# Substitutions in a nanobody against a FeoA-like protein

The target was the ferrous iron transporter FeoA-like domain-containing protein from Pseudomonadota.

Target sequence: MTSAAITTRLALSPDTLLLTALAPNRVTTIVGLTAAQGENNSSGLLQRLAELGFMAGETISVLRRGPGGREPIAVQVGDTVFALRRHEASCIQVKALT

Starting nanobody, numbered sequentially along the chain: QVQLVESGGGLVQAGGSLRLSCAASGFTSDLEGFAWFRRAPGKEREFVAAIIWSIDLTFYTDSVKGRFTISRDHAKNTVSLQMNSLRPEDTAVYYCAAGRVARVSRREELYDYWGQGTRVTVSA

This is the structural model for those sequences.
Amino acid sequence: MTSAAITTRLALSPDTLLLTALAPNRVTTIVGLTAAQGENNSSGLLQRLAELGFMAGETISVLRRGPGGREPIAVQVGDTVFALRRHEASCIQVKALT
Amino acid sequence: QVQLVESGGGLVQAGGSLRLSCAASGFTSDLEGFAWFRRAPGKEREFVAAIIWSIDLTFYTDSVKGRFTISRDHAKNTVSLQMNSLRPEDTAVYYCAAGRVARVSRREELYDYWGQGTRVTVSA
């Protein structure tokens, strides 16, 4: 179940974007997890993110980014705040805000 | 193996200040989420403050905002809690907690390591 839910979700719609593109302090919803471009170890990372609670339907927001707008990226999912590296954040698809 | 040791507790009058320290030893290089919890007599342990070490991002329960400050010291590998304007209801055993995932939460089950606690008593 988790592996199938983690696998590829193409950004075929203007309604989605990667978490790395989300403006700070905007709350949205996780659509799914997808392999980061150029990553060879994506299956293990995607499963770990899902186990940490990055699952479709969960609310998510970016609280802040590190120097130069890069990493770490502080994100809130429910009651938990994570510090993600860019490689991790690039695996998370979210709903675009209108 | 990780050990957390709290220090700095004691007896203080209302309106006073104390600074608690949490020293981490052992395999500590990947510890990232640190928090303080407290247990008042007859009550369940509750969240006080937390910090994500690598980005110095801090969080507080509402009752301590503006009075308590959590901070880190890279050189000493410690996390501190400066407690100002103390009140009798702050009386508790204070515990340091830590985890390896770069996350923090008010949920105590997310932390893997705990100190034995340091007692803080605030007299009227």

Nothing was measured at the bench; all structures and effects on binding were computed.

## 1. Leu57Met and Phe59Tyr

For the Leu57Met and Phe59Tyr mutant, predicted binding deteriorated. In the starting binder's CDR2 loop, Leu57 rested against target Arg64, and Phe59 against target Leu63 and Val81. The mutant could not be placed reliably on the target, and neither substitution could be blamed alone. The starting design remained the parent sequence.

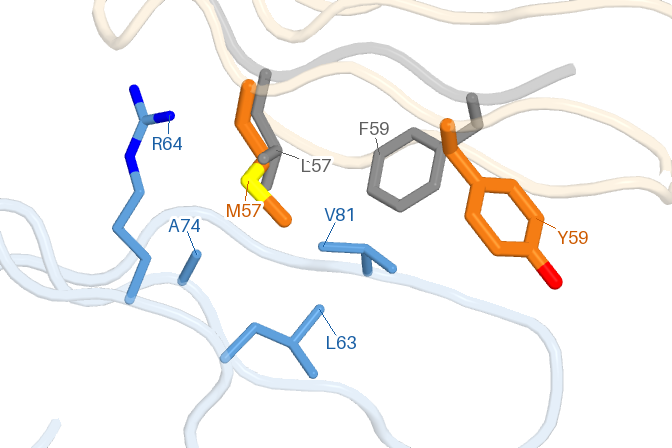
Leu57Met and Phe59Tyr, with old side chains in gray, new ones in orange, and target Leu63, Arg64, Ala74 and Val81 in blue. Dashes in these pictures mark polar contacts in a single prediction; some don't hold up in repeat predictions, and the text doesn't count them.

## 2. Leu57Tyr

The Leu57Tyr mutant outperformed the parent sequence in modelled binding. Leucine had reached only target Arg64, whereas tyrosine also lay against Leu63 and Val81, suggesting that its broad ring covered these strands better. Nearby, binder Ile52 gained contact with target Phe82 and binder Ile55 with target Ala83, while binder Phe59 lost target Val81. The substitution was kept.

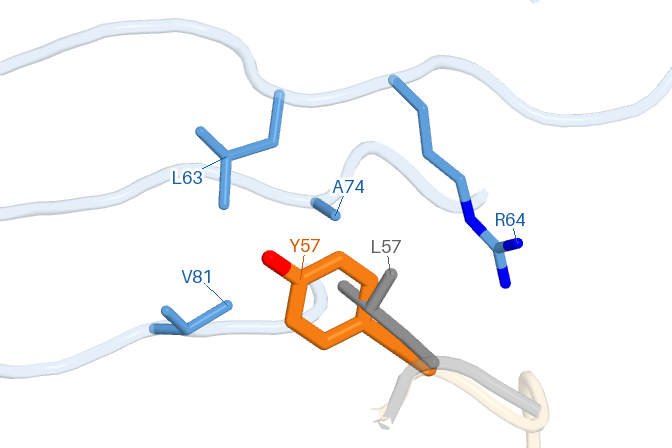
Leu57Tyr beside target Leu63, Arg64, Ala74 and Val81.

## 3. Ile55Phe, Tyr57Leu, Ser105Arg and Arg106Met

Once Ile55Phe, Tyr57Leu, Ser105Arg and Arg106Met were introduced, binding was expected to fall far below that of the parent sequence. They removed the new tyrosine and altered binder Ile55 and Ser105, which had hydrogen-bonded to target Arg64 and Asp79, respectively. No dependable complex emerged to show what replaced those contacts, and the set was discarded.

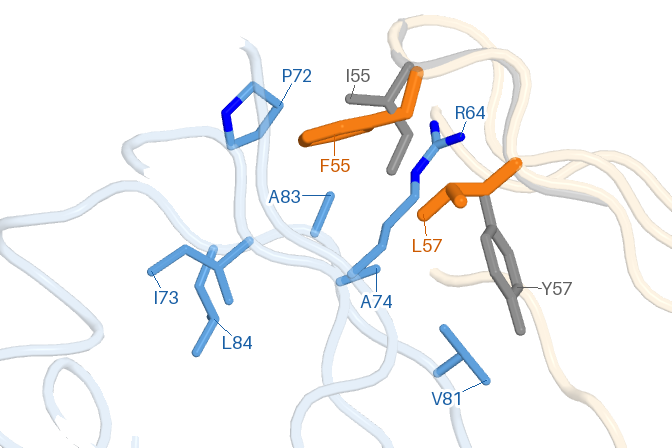
Ile55Phe and Tyr57Leu laid onto the parent sequence's pose, near target Arg64, Pro72, Ala74, Val81 and Ala83.

## 4. Ser105Thr and Arg106Gln

Within the binder's CDR3 loop, Ser105Thr and Arg106Gln sharply decreased predicted affinity. Ser105 had hydrogen-bonded to the backbone of target Asp79 and leaned on Thr80, while binder Arg106 only grazed Asp79. Threonine's extra methyl group or the lost positive charge near an acidic residue might have mattered, but the mutant's placement was too uncertain to tell. Both were dropped.

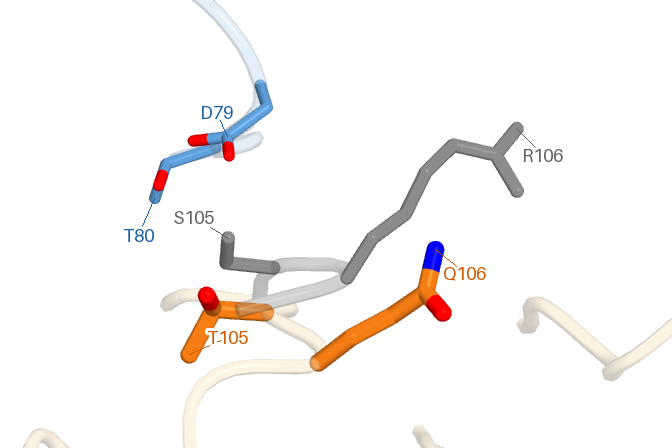
Ser105Thr and Arg106Gln beside target Asp79 and Thr80.

## 5. Ile55Met

The story with Ile55Met was that it bound better in the prediction. Isoleucine had touched target Pro72, Ala74 and Ala83 and made a backbone hydrogen bond to Arg64. Methionine lacked that bond in this model but extended the packing to target Arg64, Arg65 and Ile73, perhaps because its flexible chain could follow the surface. This mutant became the parent sequence.

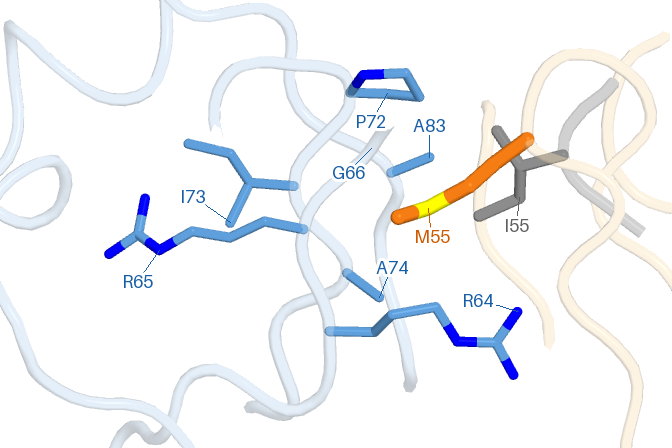
Ile55Met among target Arg64, Arg65, Pro72, Ile73, Ala74 and Ala83.

## 6. Ile52Leu and Val104Ile

For the Ile52Leu and Val104Ile mutant, binding was predicted to improve. Binder Leu52 kept contact with target Ala83 but gave up Val81 and Phe82. Binder Ile104 preserved the backbone hydrogen bond with target Val81, and binder Ala102 now settled against target Ala83. The hydrophobic side chains may have fitted together better, though neither substitution was tested alone. Both were carried forward.

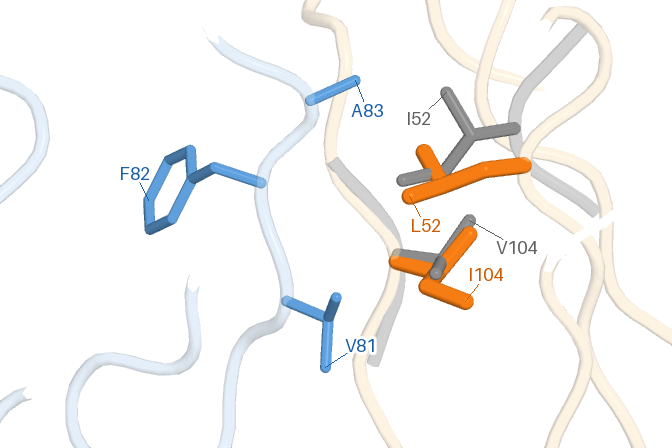
Ile52Leu and Val104Ile beside target Val81, Phe82 and Ala83.

## 7. Gly33Ala

The Gly33Ala mutant fell short of the parent sequence in computed binding. Neither residue at this CDR1 position touched the target consistently. Binder Tyr57 gained contact with target Ala74 while binder Ala102 lost its packing against target Ala83, so the added methyl group presumably acted indirectly. Glycine stayed.

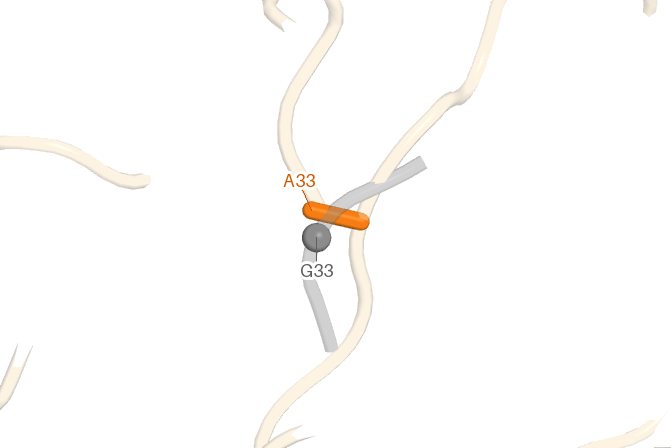
Gly33Ala, with no target residue close enough to be drawn.

## 8. Val101Ile

Once Val101Ile was introduced, binding was expected to stay level with the parent sequence. Both CDR3 side chains rested on Leu52 in a target helix, and the extra carbon apparently added little. Binder Asp56 also lost a backbone hydrogen bond to target Arg64. The substitution was not adopted.

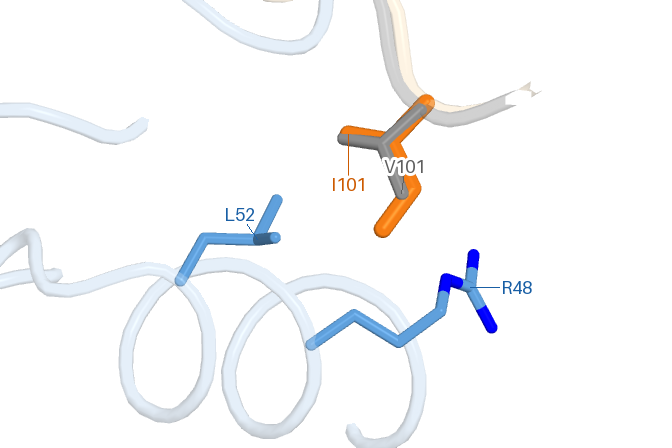
Val101Ile beside target Arg48 and Leu52.

## 9. Asp30Ser

Within the binder, Asp30Ser left predicted affinity about the same. This CDR1 position made no lasting contact with the target before or after, which probably explained why removing its charge mattered little. The parent sequence was retained.

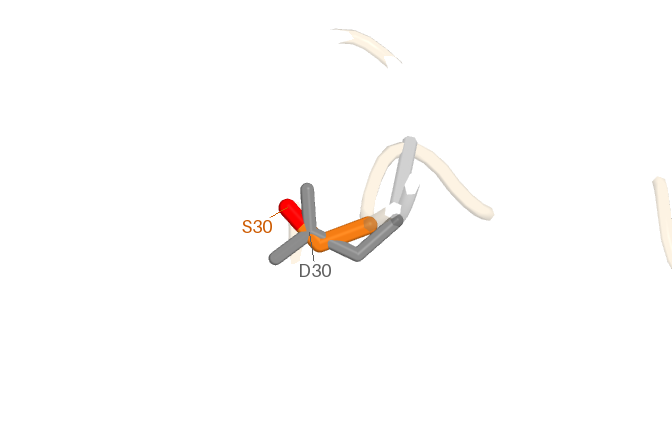
Asp30Ser, with no target residue near enough to appear.

## 10. Met55Trp

As for Met55Trp, the mutant was predicted to bind far worse. In the parent sequence, Met55 lay against target Pro72, Ile73, Ala74 and Ala83 and now made the backbone hydrogen bond to Arg64. Tryptophan added packing along target Arg64, Arg65 and Gly66 but lost Ala83 and that bond.

Despite gains elsewhere, binder Asp56 lost its hydrogen bond to target Arg64, binder Ala102 its packing against target Ala83, and binder Arg107 its salt bridge with target Asp79. The bulky ring seemed to disturb both loops, and it was rejected.

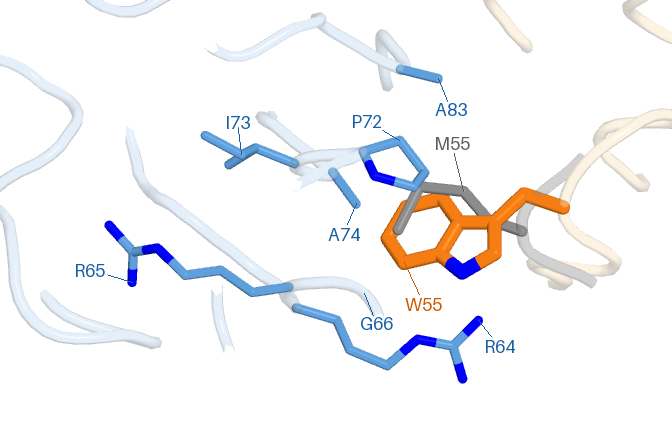
Met55Trp among target Arg64, Arg65, Gly66, Pro72 and Ala83.

## 11. Tyr57Trp

For the Tyr57Trp mutant, modelled binding deteriorated severely. Tyrosine had spanned target Leu63, Arg64 and Val81, whereas tryptophan yielded no trustworthy binding arrangement. Its fused rings may have been too large for the site, so tyrosine stayed.

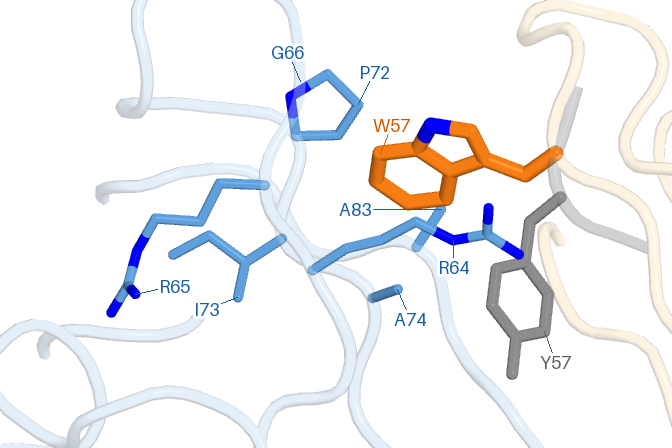
Tyr57Trp with target Arg64, Pro72, Ala74 and Ala83.

## 12. Met55Ile

The Met55Ile mutant roughly matched the parent sequence in predicted binding. Isoleucine kept the backbone hydrogen bond to target Arg64 and traded contact with Ala83 for packing along Arg64, Arg65 and Gly66. Methionine was retained, but its earlier advantage had faded, possibly because binder positions 52 and 104 had since changed.

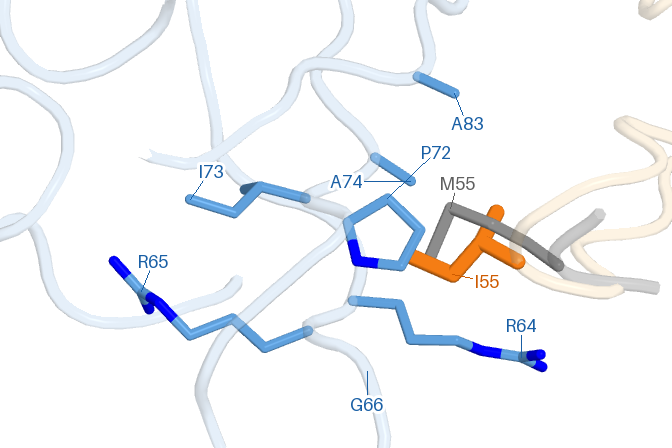
Met55Ile among target Arg64, Arg65, Gly66, Pro72 and Ala83.

## 13. Met55Asp

With Met55Asp in place, binding was expected to drop steeply relative to the parent sequence. Aspartate formed a salt bridge with target Arg64 but abandoned Ile73, Ala74 and Ala83, and binder Arg107 lost its salt bridge with target Asp79. The new charge pair evidently could not make up for placing a short, charged side chain on a largely nonpolar patch. Methionine stayed.

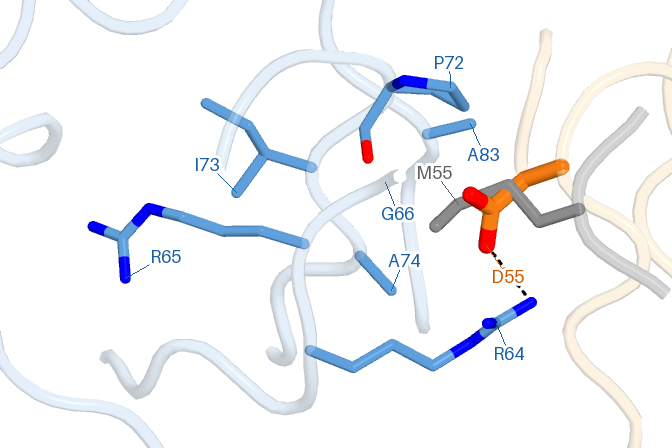
Met55Asp near target Arg64, Pro72, Ile73, Ala74 and Ala83.

## 14. Tyr57Leu

Within the binder, Tyr57Leu decreased computed affinity. Leucine again reached only target Arg64, giving up Leu63 and Val81, and binder Ala102 lost its packing against target Ala83. A new hydrogen bond from binder Ser105 to target Thr80 apparently did not compensate. This mirrored the second mutant, and tyrosine was kept.

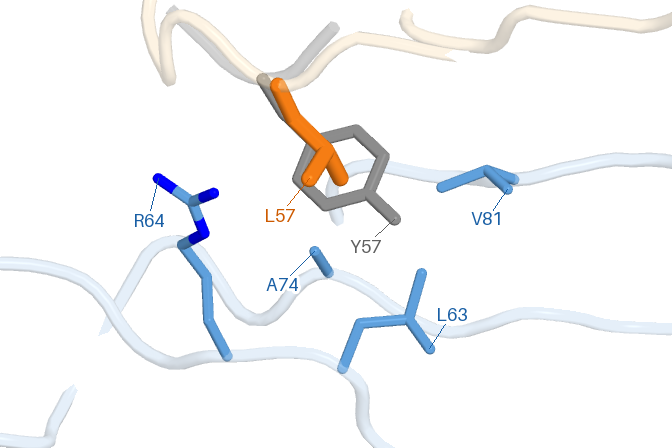
Tyr57Leu beside target Leu63, Arg64, Ala74 and Val81.

## 15. Val101Leu, Arg103Met, Ser105His and Leu110Thr

The upshot of Val101Leu, Arg103Met, Ser105His and Leu110Thr was far weaker predicted binding. In the parent sequence, Val101 met target Leu52, Arg103 lay across target Thr80 and Phe82, Ser105 hydrogen-bonded to target Asp79, and Leu110 brushed target Thr80. The mutant had no credible position on the target, leaving the cause unresolved, and it was set aside.

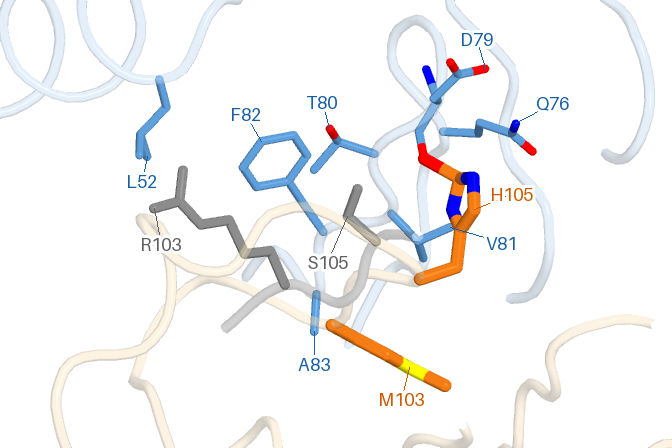
Arg103Met and Ser105His near target Asp79, Thr80, Val81 and Phe82.

## 16. Val101Leu

For the Val101Leu mutant alone, predicted binding deteriorated greatly. Valine had sat against target Leu52, but leucine only skimmed that residue and target Arg48, and binder Ala102 lost its packing against target Ala83. Because isoleucine had been tolerated, the site seemed to prefer branching at the beta carbon, which valine and isoleucine share and leucine lacks. Valine stayed.

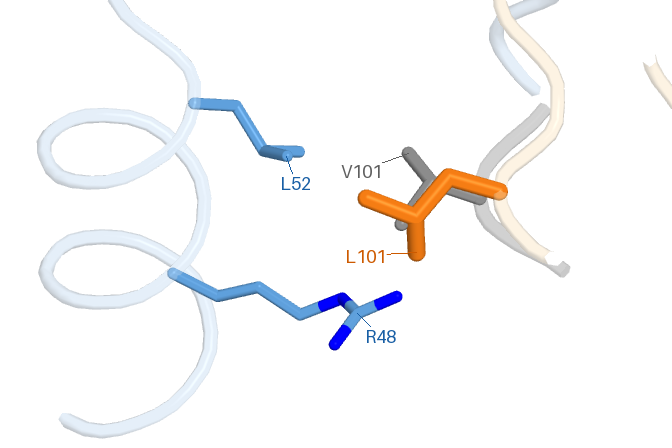
Val101Leu beside target Arg48 and Leu52.

## 17. Met55Phe

The Met55Phe mutant underperformed the parent sequence in modelled binding. The ring reached target Arg64, Arg65 and Gly66 but lost Ile73 and Ala83, and binder positions 55 and 56 both lost their backbone hydrogen bonds to target Arg64. As with tryptophan, a rigid aromatic group appeared to fit less well than an aliphatic chain. It was not kept.

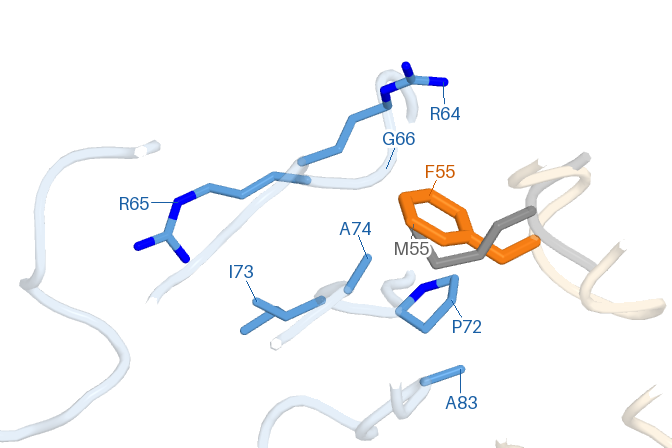
Met55Phe among target Arg64, Gly66, Pro72, Ile73 and Ala83.

## 18. Gly33Ala, Phe34Met, Trp53Leu and Val101Ile

Once Gly33Ala, Phe34Met, Trp53Leu and Val101Ile were combined, binding was expected to increase over the parent sequence. Binder positions 33, 34 and 53 had no persistent target contact before or after. Ile101 rested on target Leu52 as valine had, and binder Tyr57 gained target Ala74.

These contacts did not explain the gain, since the Ala74 contact had also appeared in poorer mutants. Alone, Gly33Ala had been unfavorable and Val101Ile neutral, so the other substitutions, or the combination, may have adjusted the loops from within. All four were kept.

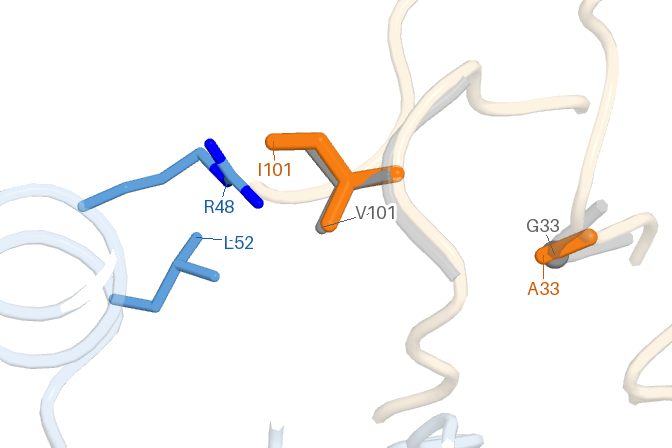
Val101Ile and Gly33Ala, with target Arg48 and Leu52.

## The final design and what the target favored

Mutant 18 was the best design overall, with a confidently modelled interface and far better predicted binding than the start. It carried Gly33Ala, Phe34Met, Ile52Leu, Trp53Leu, Ile55Met, Leu57Tyr, Val101Ile and Val104Ile.

Final sequence: QVQLVESGGGLVQAGGSLRLSCAASGFTSDLEAMAWFRRAPGKEREFVAAILLSMDYTFYTDSVKGRFTISRDHAKNTVSLQMNSLRPEDTAVYYCAAGRIARISRREELYDYWGQGTRVTVSA

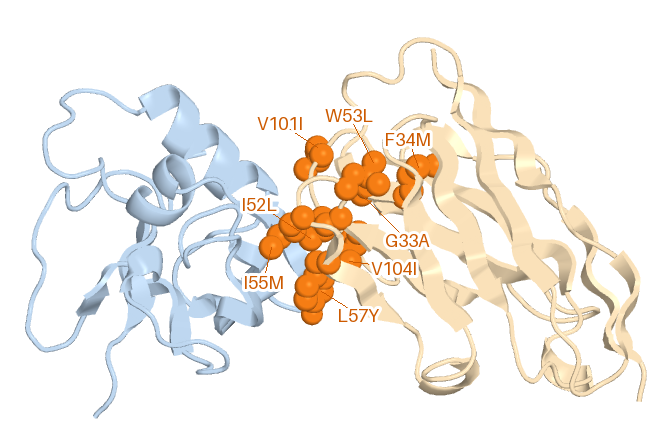
The whole final complex, with the target in pale blue, the binder in pale orange and side chains that differ from the start as orange spheres.

In CDR2, the predictions favored nonpolar packing of the appropriate size. Binder Leu52 covered target Val81 and Ala83. Position 55 preferred an aliphatic side chain, methionine or isoleucine, against target Pro72, Ile73 and Ala74. Position 57 preferred tyrosine, spread across target Leu63, Arg64, Ala74 and Val81.

In CDR3, they favored valine or isoleucine at position 101 against target Leu52, with binder Ala102 and Ile104 pairing backbone to backbone with target Ala83 and Val81. Binder Arg103 lay on target Thr80 and Phe82, binder Ser105 touched Thr80, and binder Arg107 supplied a salt bridge to target Asp79 and a hydrogen bond to Thr80.

The predictions argued against aromatic rings or aspartate at binder position 55, leucine or tryptophan at 57, and leucine at 101. Every mutant that replaced binder Ser105 also fared much worse, though always alongside other substitutions, so keeping that small polar residue was the cautious choice.